Scientist: Which part of the target does this nanobody cover? The target is a winged helix-turn-helix domain-containing protein from Archaea, and both chains are numbered sequentially from their first residue, so nanobody positions don't follow an antibody scheme.
Target sequence: MAEELKDRILKFLEDKRGQKFNIRAISKELGISYATCLKWVEVLIAENKIKVEDYGNIKLVWVEENERPSGEN
Starting nanobody: QVQLVESGGGLVQPGGSLRLSCAASRSFSGLILMGWYRQAPGKERESVASHFRSGFTYYADSVKGRFTISRDNAKNTVYLQMNSLKPEDTAVYYCTTVLRRGNERSWGQGTQVTVSS

Here is the predicted structure of the unmutated complex.
């Protein structure tokens, strides 16, 4: 299901807490298209599950280290 | 730091409509997104809709087909058109935004929406 890809992306970032990844890197690691990866990353940002910085031609996303508990699980 | 000013909340009957507005103190070009969260009594704050700088729009499943988010770049404003309102939509609605740099999410003061017969 489409939500399974969202969960896979989130899990990947949670396994690498504090590390910043661009969309291309995540897409290659999970074997999914850039467009699909970007869509679910944007959903995760909208749901406040991940952090983002946008440098114009590159977006970096991550999950914070030592983040306080939230409703994400 | 971004200041957010919400308006448009109120009391409405089931099946009715409301339009929320949120004006930002910063140009949309400096933001990743603007959007809306809501919090009902005794519940966690939940995402409702977001309009991304990229043009992507997000909707929670519970509001798809009933709510529409739109933006007016000249006014640095987003709107949430809420149609076919249900009692379950009763909540405080918060405008929110994320800066492009600094990764900080900002929140408005909230506006009450009450759907009641």
């Amino acid at each position: 299901m489409a939500e399974e890809l969202k969960d896979r992306i989130l899990k990947f970032l949670e396994d690498k807490r504090g590390q910043k990844f661009n969309i291309r890197a995540i897409s290659k690691e999970l074997g999914i298209s850039y467009a699909t990866c970007l869509k679910w990353v944007e959903v995760l940002i909208a749901e406040n599950k991940i952090k983002v910085e946008d440098y114009g031609n590159i977006k970096l996303v991550w999950v914070e280290e030592n983040e306080r508990p939230s409703g994400e699980n | 730091q971004v200041q957010l000013v919400e308006s448009g909340g109120g009391l409405v009957q089931p099946g009715g409509s409301l339009r929320l507005s949120c004006a930002a103190s910063r140009s949309f070009s400096g933001l990743i997104l603007m959007g809306w969260y809501r919090q009902a009594p005794g519940k966690e704050r939940e995402s409702v809709a977001s309009h991304f700088r990229s043009g992507f729009t997000y909707y929670a499943d519970s509001v798809k087909g009933r709510f529409t988010i739109s933006r007016d770049n000249a006014k640095n404003t987003v709107y949430l058109q809420m149609n076919s309102l249900k009692p379950e939509d009763t909540a405080v609605y918060y405008c929110t935004t994320v800066l492009r740099r600094g990764n900080e999410r900002s929140w408005g003061q909230g506006t009450q929406v009450t759907v009641s017969s």

Colleague: It covers the target's helix from L38 to E47, the loop at N48, and the strand and turn from V52 to G56. That surface mixes acids (E42, E47, E53, D54) with greasy patches (V43, I45, A46, V52). In CDR2, the nanobody's F52 and F56 pack on the helix and S54 hydrogen-bonds to E42. In CDR3, R100 makes a salt bridge with D54, and R105 hydrogen-bonds to N48 and the backbone of I45. The structures and the rankings are all computed; no experiment stands behind them.

Scientist: Take a first variant with L33Q in CDR1, F52L in CDR2 and R100N in CDR3. How does it fare?

Colleague: It comes out far behind in the prediction, so the start stays the current lead. F52 packs on the target's E42, I45 and A46, R100 pairs with D54, and L33 makes only slight contact. The variant gets no reliable pose, so its new contacts can't be read. One likely factor is charge: N100 is neutral and cannot form a salt bridge with D54.

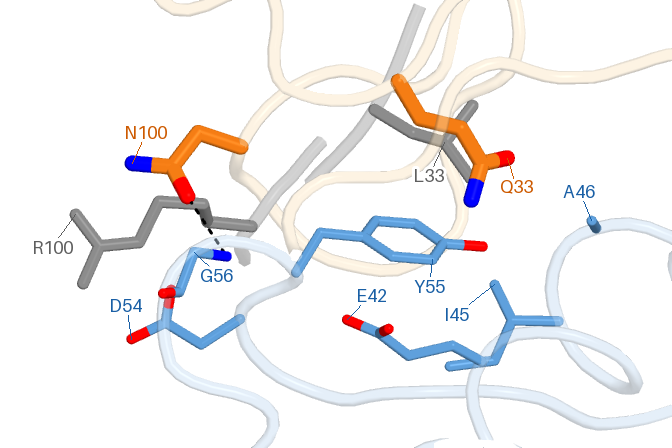
Close-up of R100N and L33Q, with the old side chain in gray, the new one in orange and the target's E42, I45, A46, D54, Y55 and G56 in blue. These views use one predicted model apiece and draw its polar contacts as dashes; the description keeps to bonds found in a majority of the models.

Scientist: And S50Y in CDR2 with V98T, R100T and N103Y in CDR3?

Colleague: This variant is predicted to bind far worse, and the lead is unchanged. S50 and V98 lightly touch the target's A46 and V52, while N103 packs on W62. The model can't place the variant dependably. T100 also lacks the charge that R100 offers D54, which probably hurts, though four swaps arrive together.

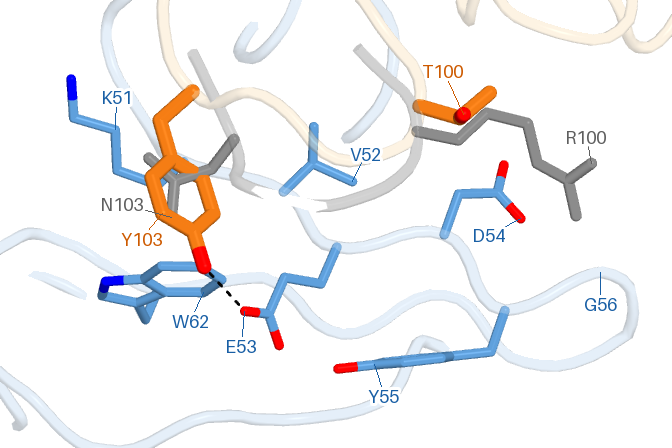
Close-up of N103Y and R100T, with the target's K51, V52, E53, D54, Y55, G56 and W62.

Scientist: What about I32V and L33I in CDR1, F56Y in CDR2 and R105Y in CDR3?

Colleague: It ranks far lower, and the lead holds. I32 packs on the target's V52 and D54, F56 on E42 and V43, and R105 holds N48 and the backbone of I45. No trustworthy pose emerges. Three of the swaps are mild, so the loss of arginine's charge and length at 105 is a reasonable suspect, but not an isolated one.

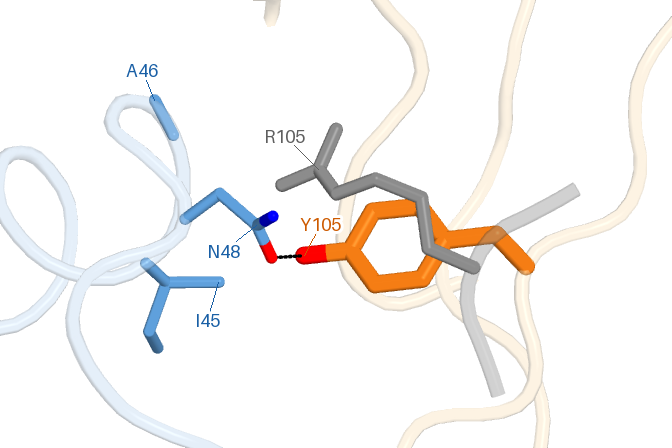
Close-up of R105Y, with the target's I45, A46 and N48.

Scientist: Next, I32V again, with F52H and Y58V in CDR2 and N103Y in CDR3.

Colleague: Predicted binding is far weaker, so nothing carries over. Y58 packs on the target's V43, A46 and E47 and hydrogen-bonds to E47. Valine has neither the ring nor the hydroxyl, and H52 is more polar than the phenylalanine that sits on I45 and A46. Those changes plausibly hurt, but the pose is too uncertain to show how.

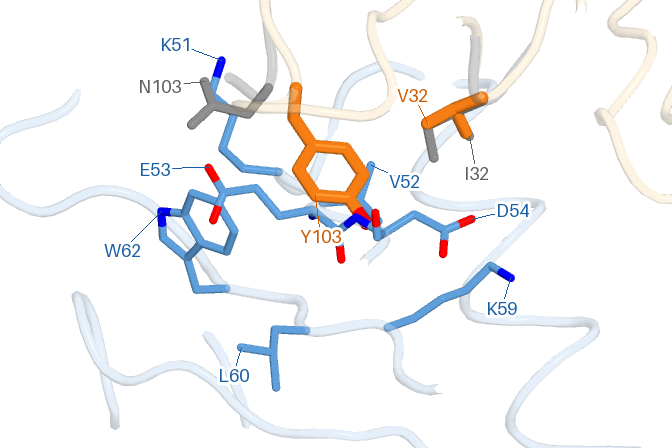
Close-up of N103Y and I32V, the variant laid onto the earlier design's pose, with the target's K51, V52, E53, D54, K59, L60 and W62.

Scientist: Suppose I32V comes with L33R in CDR1, and R101G and R105L in CDR3.

Colleague: That is computed to be highly unfavorable, and the lead stays put. R101 packs on the target's Y55, and R105 makes the hydrogen bonds to N48 and I45's backbone. G101 has no side chain to pack, and L105 cannot hydrogen-bond through its side chain. Both losses probably matter, though the model offers no dependable pose to check.

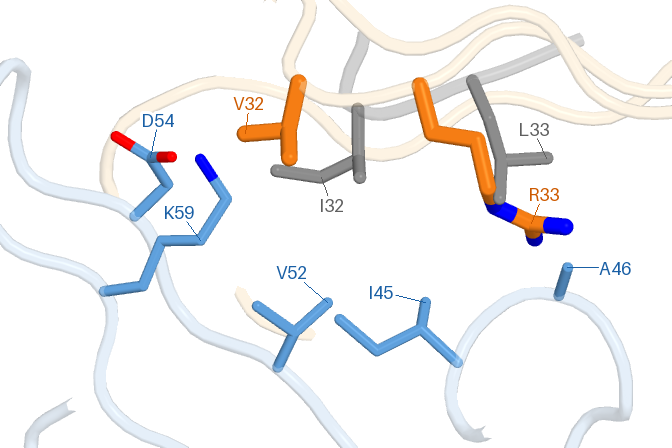
Close-up of I32V and L33R, with the target's I45, A46, V52, D54 and K59.

Scientist: How about I32R in CDR1 with R100Y and N103H in CDR3?

Colleague: Far behind again in the prediction; the lead remains. The swaps touch the packing of I32 on the target's V52 and D54, the R100 salt bridge to D54, and the packing of N103 on W62. The new arrangement is unresolved. Y100 is large but uncharged, so it can't replace that salt bridge, a likely part of the problem.

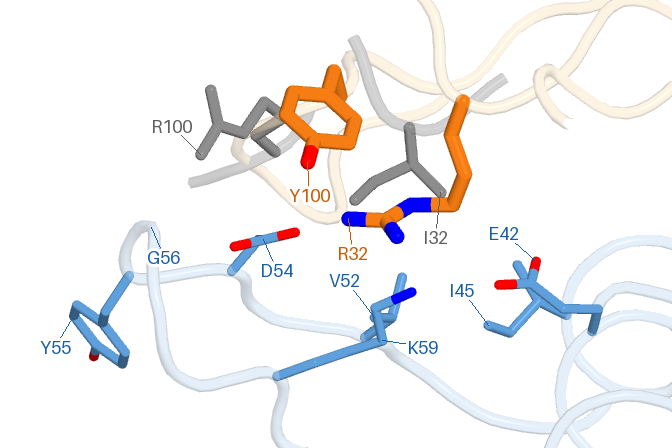
Close-up of I32R and R100Y, with the target's E42, I45, V52, D54, Y55, G56 and K59.

Scientist: Then I32Y in CDR1, T57L in CDR2 and V98I in CDR3.

Colleague: This one comes out ahead, and all three swaps join the current lead. Y32 still packs on the target's V52 and D54, adds I45 and K59, and hydrogen-bonds to E42. I98 lightly touches I45 as well as V52, while position 57 has no steady contact before or after. Elsewhere, F52 loses I45 and S54 loses its bond to E42. Tyrosine's broader contact may help, but the gain belongs to the set.

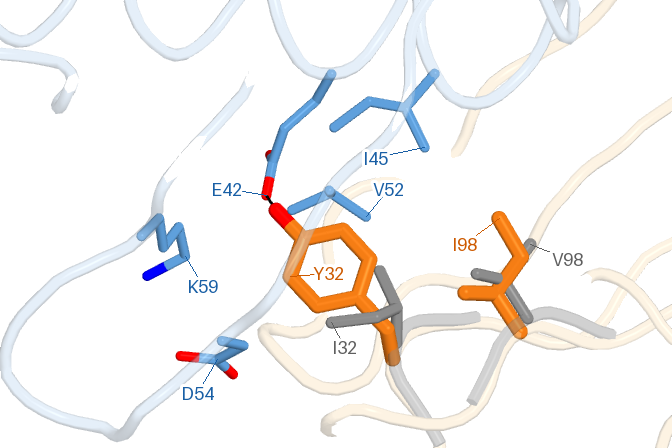
Close-up of I32Y and V98I, with the target's E42, I45, V52, D54 and K59.

Scientist: From there, Y32V in CDR1 with R101K and N103G in CDR3?

Colleague: Predicted binding is stronger, so V32, K101 and G103 go forward. Surprisingly, V32 keeps only the packing on the target's V52. K101 still packs on Y55, and G103 trades N103's packing on W62 for slight contact with V52 and E53. F52 regains I45, S54 regains its bond to E42, and Y37 now packs on N48. Those recovered contacts may offset what V32 gives up.

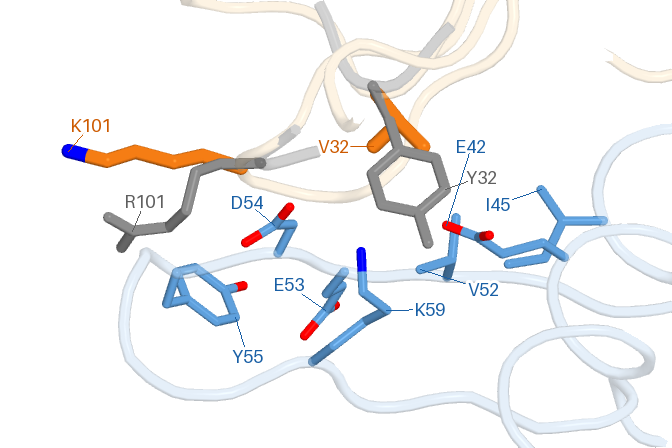
Close-up of Y32V and R101K, with the target's E42, I45, V52, E53, D54, Y55 and K59.

Scientist: What if V32Y is paired with G30S in CDR1 and S54T in CDR2?

Colleague: It ranks about level, so the current lead keeps G30, V32 and S54. Y32 recovers its bond to the target's E42 and its packing on I45, V52, D54 and K59. Against that, T54 only grazes E42, where S54 hydrogen-bonds, and F52 loses I45. Position 30 has no steady contact either way. Gains and losses seem to cancel.

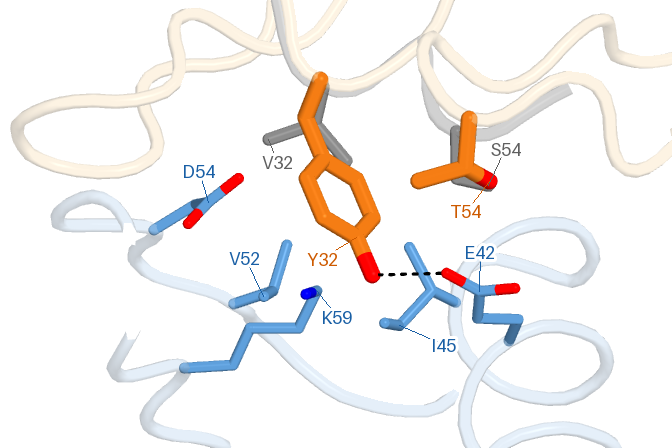
Close-up of V32Y and S54T, with the target's E42, I45, V52, D54 and K59.

Scientist: Now F56M in CDR2 with G102F and R105I in CDR3.

Colleague: Far worse in the prediction, and the lead stands. M56 keeps the target's E42 but loses V43. I105 drops the hydrogen bonds to N48 and I45's backbone, leaving faint contact with N48, K51 and N73. F102 still only brushes E53, S54 loses its bond to E42, and W107 newly packs on N73. Isoleucine's nonpolar side chain can't hydrogen-bond, which likely contributes.

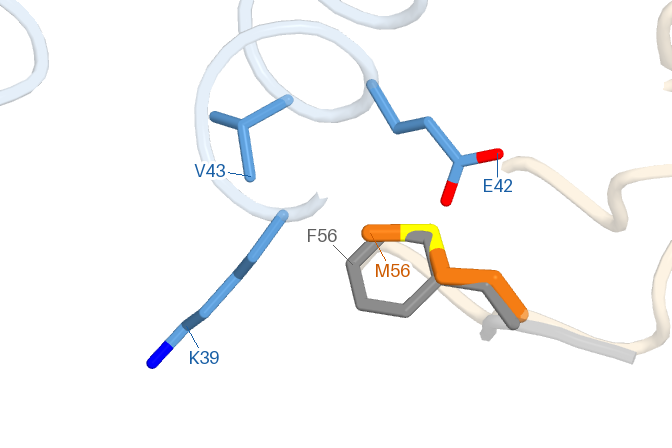
Close-up of F56M, with the target's K39, E42 and V43.

Scientist: Try G30S, V32Y and S54T once more, this time adding L33A in CDR1.

Colleague: It ranks higher, and all four swaps enter the current lead. Only L33A separates this variant from the one that ranks level, so here the improvement can be tied to it, at least beside those three. Yet A33 has no steady contact, where L33 lightly touches the target's I45 and A46. Y32 bonds to E42 and packs on V52, D54 and K59; T54 now both bonds to and packs on E42; F56 adds K39. Perhaps the smaller side chain lets its neighbors settle better.

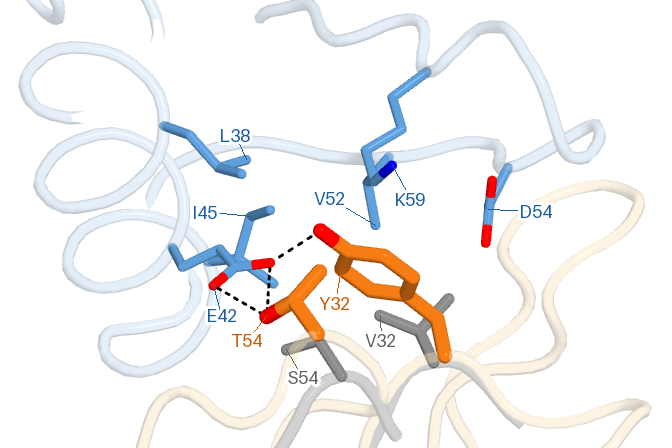
Close-up of V32Y and S54T, with the target's L38, E42, I45, V52, D54 and K59.

Scientist: And Y32V with three CDR3 swaps, R100Y, G102Y and G103F?

Colleague: Predicted to bind far worse; the lead is kept. V32 is acceptable in an earlier lead, so suspicion falls more on CDR3. There R100 pairs with the target's D54, while G102 and G103 lie lightly against V52 and E53, G102 also touching Y55. Two bulky rings in place of glycines may crowd that surface, but the pose is unreliable.

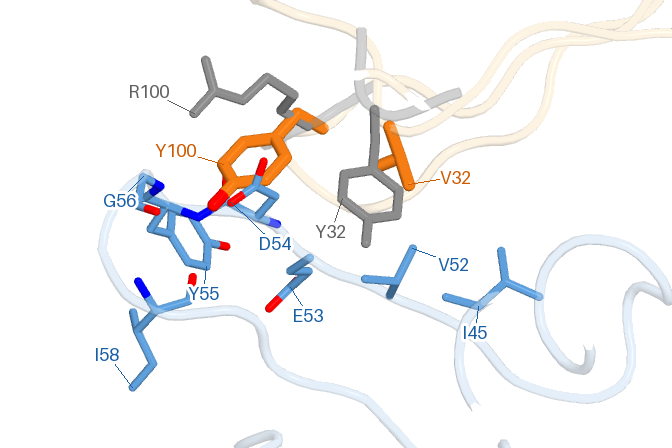
Close-up of Y32V and R100Y, the variant laid onto the earlier design's pose, with the target's I45, V52, E53, D54, Y55, G56 and I58.

Scientist: What of T54F and F56Q in CDR2 with R105K in CDR3?

Colleague: It falls far behind in the prediction, leaving the lead as it is. F54 has no steady contact, losing T54's bond to the target's E42. Q56 gives up packing on K39, E42 and V43 for one hydrogen bond to K39's backbone. K105 keeps N48 but loses I45's backbone. F54 cannot hydrogen-bond through its side chain, a plausible part of the loss.

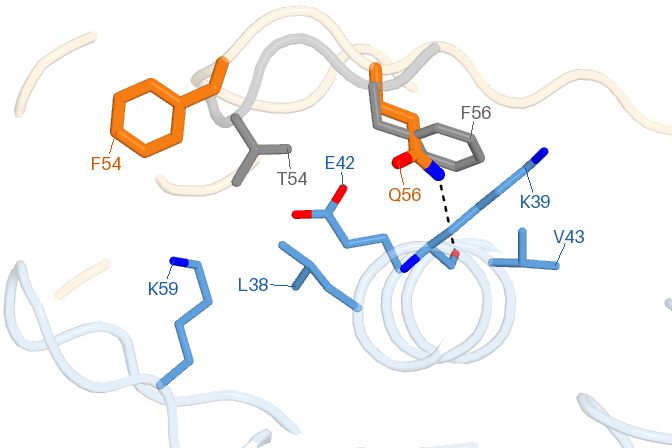
Close-up of F56Q and T54F, with the target's L38, K39, E42, V43 and K59.

Scientist: Consider F52Y and T54L in CDR2 with G103L in CDR3.

Colleague: Computed to be strongly unfavorable, so no change to the lead. F52 packs on the target's E42, I45 and A46, T54 bonds to E42, and G103 barely meets V52 and E53. The variant's contacts can't be trusted. L54 loses the hydroxyl that can bond to E42, which probably counts against it.

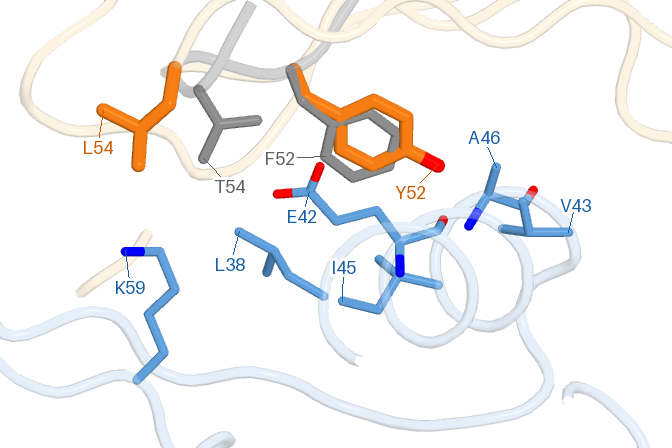
Close-up of F52Y and T54L, the variant laid onto the earlier design's pose, with the target's L38, E42, V43, I45, A46 and K59.

Scientist: Y32F, R53K, T54I and R105K look like gentler swaps. Do they work together?

Colleague: No, the variant ranks far lower and the lead survives. F32 and I54 each lack a hydroxyl, and in the lead both Y32 and T54 hydrogen-bond to the target's E42. Losing both partners for that acid is a likely cost. R53 only grazes D54, whereas R105 holds N48 and I45's backbone. With no firm pose, the shares can't be divided.

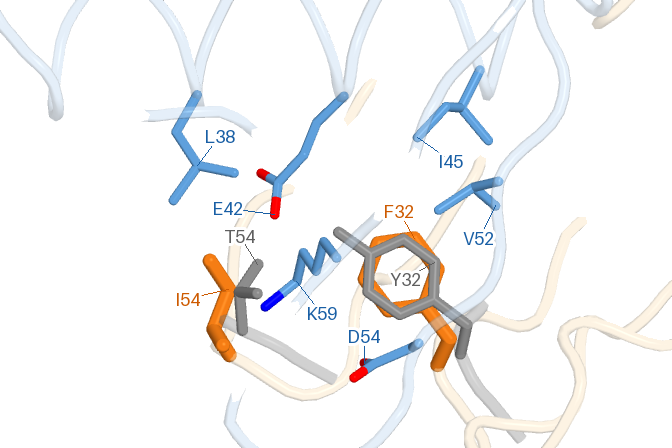
Close-up of Y32F and T54I, with the target's L38, E42, I45, V52, D54 and K59.

Scientist: Next come F28L and Y32T in CDR1, and L99M and K101R in CDR3.

Colleague: Predicted binding is weaker, plainly but not drastically, and the lead stays. T32 only brushes the target's V52 and D54, losing E42 and K59. R101 gives up K101's packing on Y55 for faint contact with E53 and D54. Positions 28 and 99 have no steady contact before or after. Threonine's smaller side chain probably explains the thinner contact at 32.

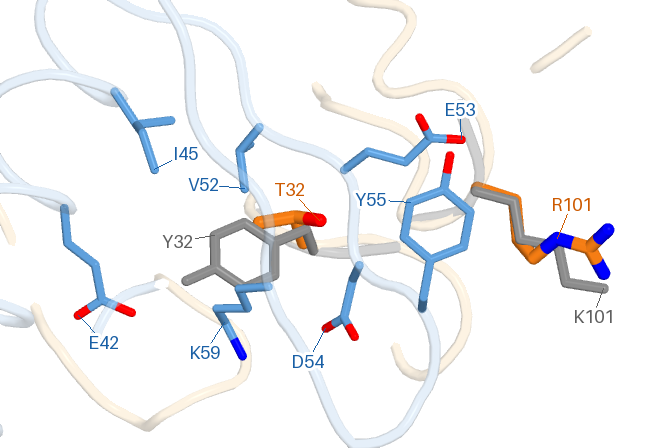
Close-up of Y32T and K101R, with the target's E42, I45, V52, E53, D54, Y55 and K59.

Scientist: And F52Y and Y58W in CDR2 with R100I and G102K in CDR3?

Colleague: It comes out far behind, and the lead is retained. F52 and Y58 together cover the target's E42, V43, I45, A46 and E47, and R100 pairs with D54. The model finds no settled pose. I100 has no charge to offer D54, again a probable weakness, while the aromatic swaps can't be judged separately.

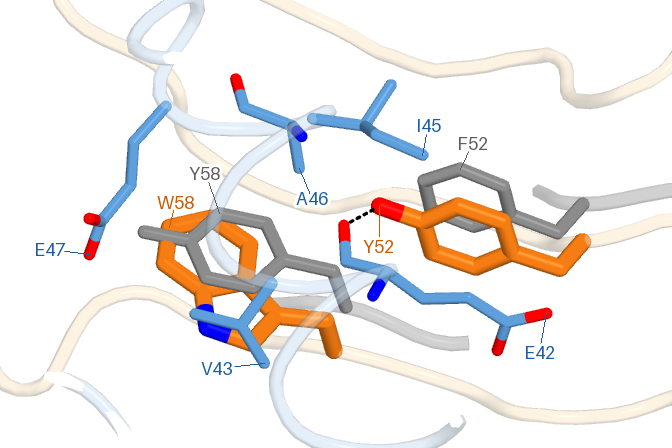
Close-up of F52Y and Y58W, with the target's E42, V43, I45, A46 and E47.

Scientist: So which design finishes as the best?

Colleague: The one carrying G30S, I32Y, L33A, S54T, T57L, V98I, R101K and N103G, predicted to bind far better than the start.
Final nanobody: QVQLVESGGGLVQPGGSLRLSCAASRSFSSLYAMGWYRQAPGKERESVASHFRTGFLYYADSVKGRFTISRDNAKNTVYLQMNSLKPEDTAVYYCTTILRKGGERSWGQGTQVTVSS

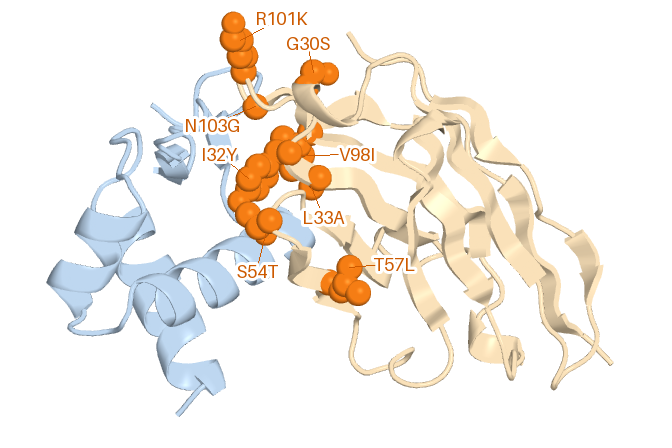
The whole final complex, with the target in pale blue, the nanobody in pale orange and the side chains that differ from the start as orange spheres.

Scientist: What does this target want from a binder?

Colleague: The predictions favor arginine at nanobody positions 100 and 105: the first answers the target's D54, the second holds N48 and I45's backbone. Every variant replacing either falls far behind, even with lysine at 105, though always alongside other swaps. They also favor phenylalanine at 52 and 56 and tyrosine at 58, packed along the helix from K39 to E47. Tyrosine at 52 or 56 appears only in losing sets.

Position 54 suits a small hydroxyl side chain facing E42; phenylalanine, leucine and isoleucine there all accompany large losses. Position 32 is more forgiving: tyrosine makes the most contacts, but valine also serves in a lead. Alanine at 33 has the clearest support, being the one swap that is isolated. Lysine at 101, packed on Y55, and glycine at 103 arrive together in a gain, so their shares are unknown.

What to avoid, with the same doubt about combined swaps, is losing positive charge opposite D54, greasy side chains where E42 or N48 needs a hydrogen bond, and bulk at 102 and 103.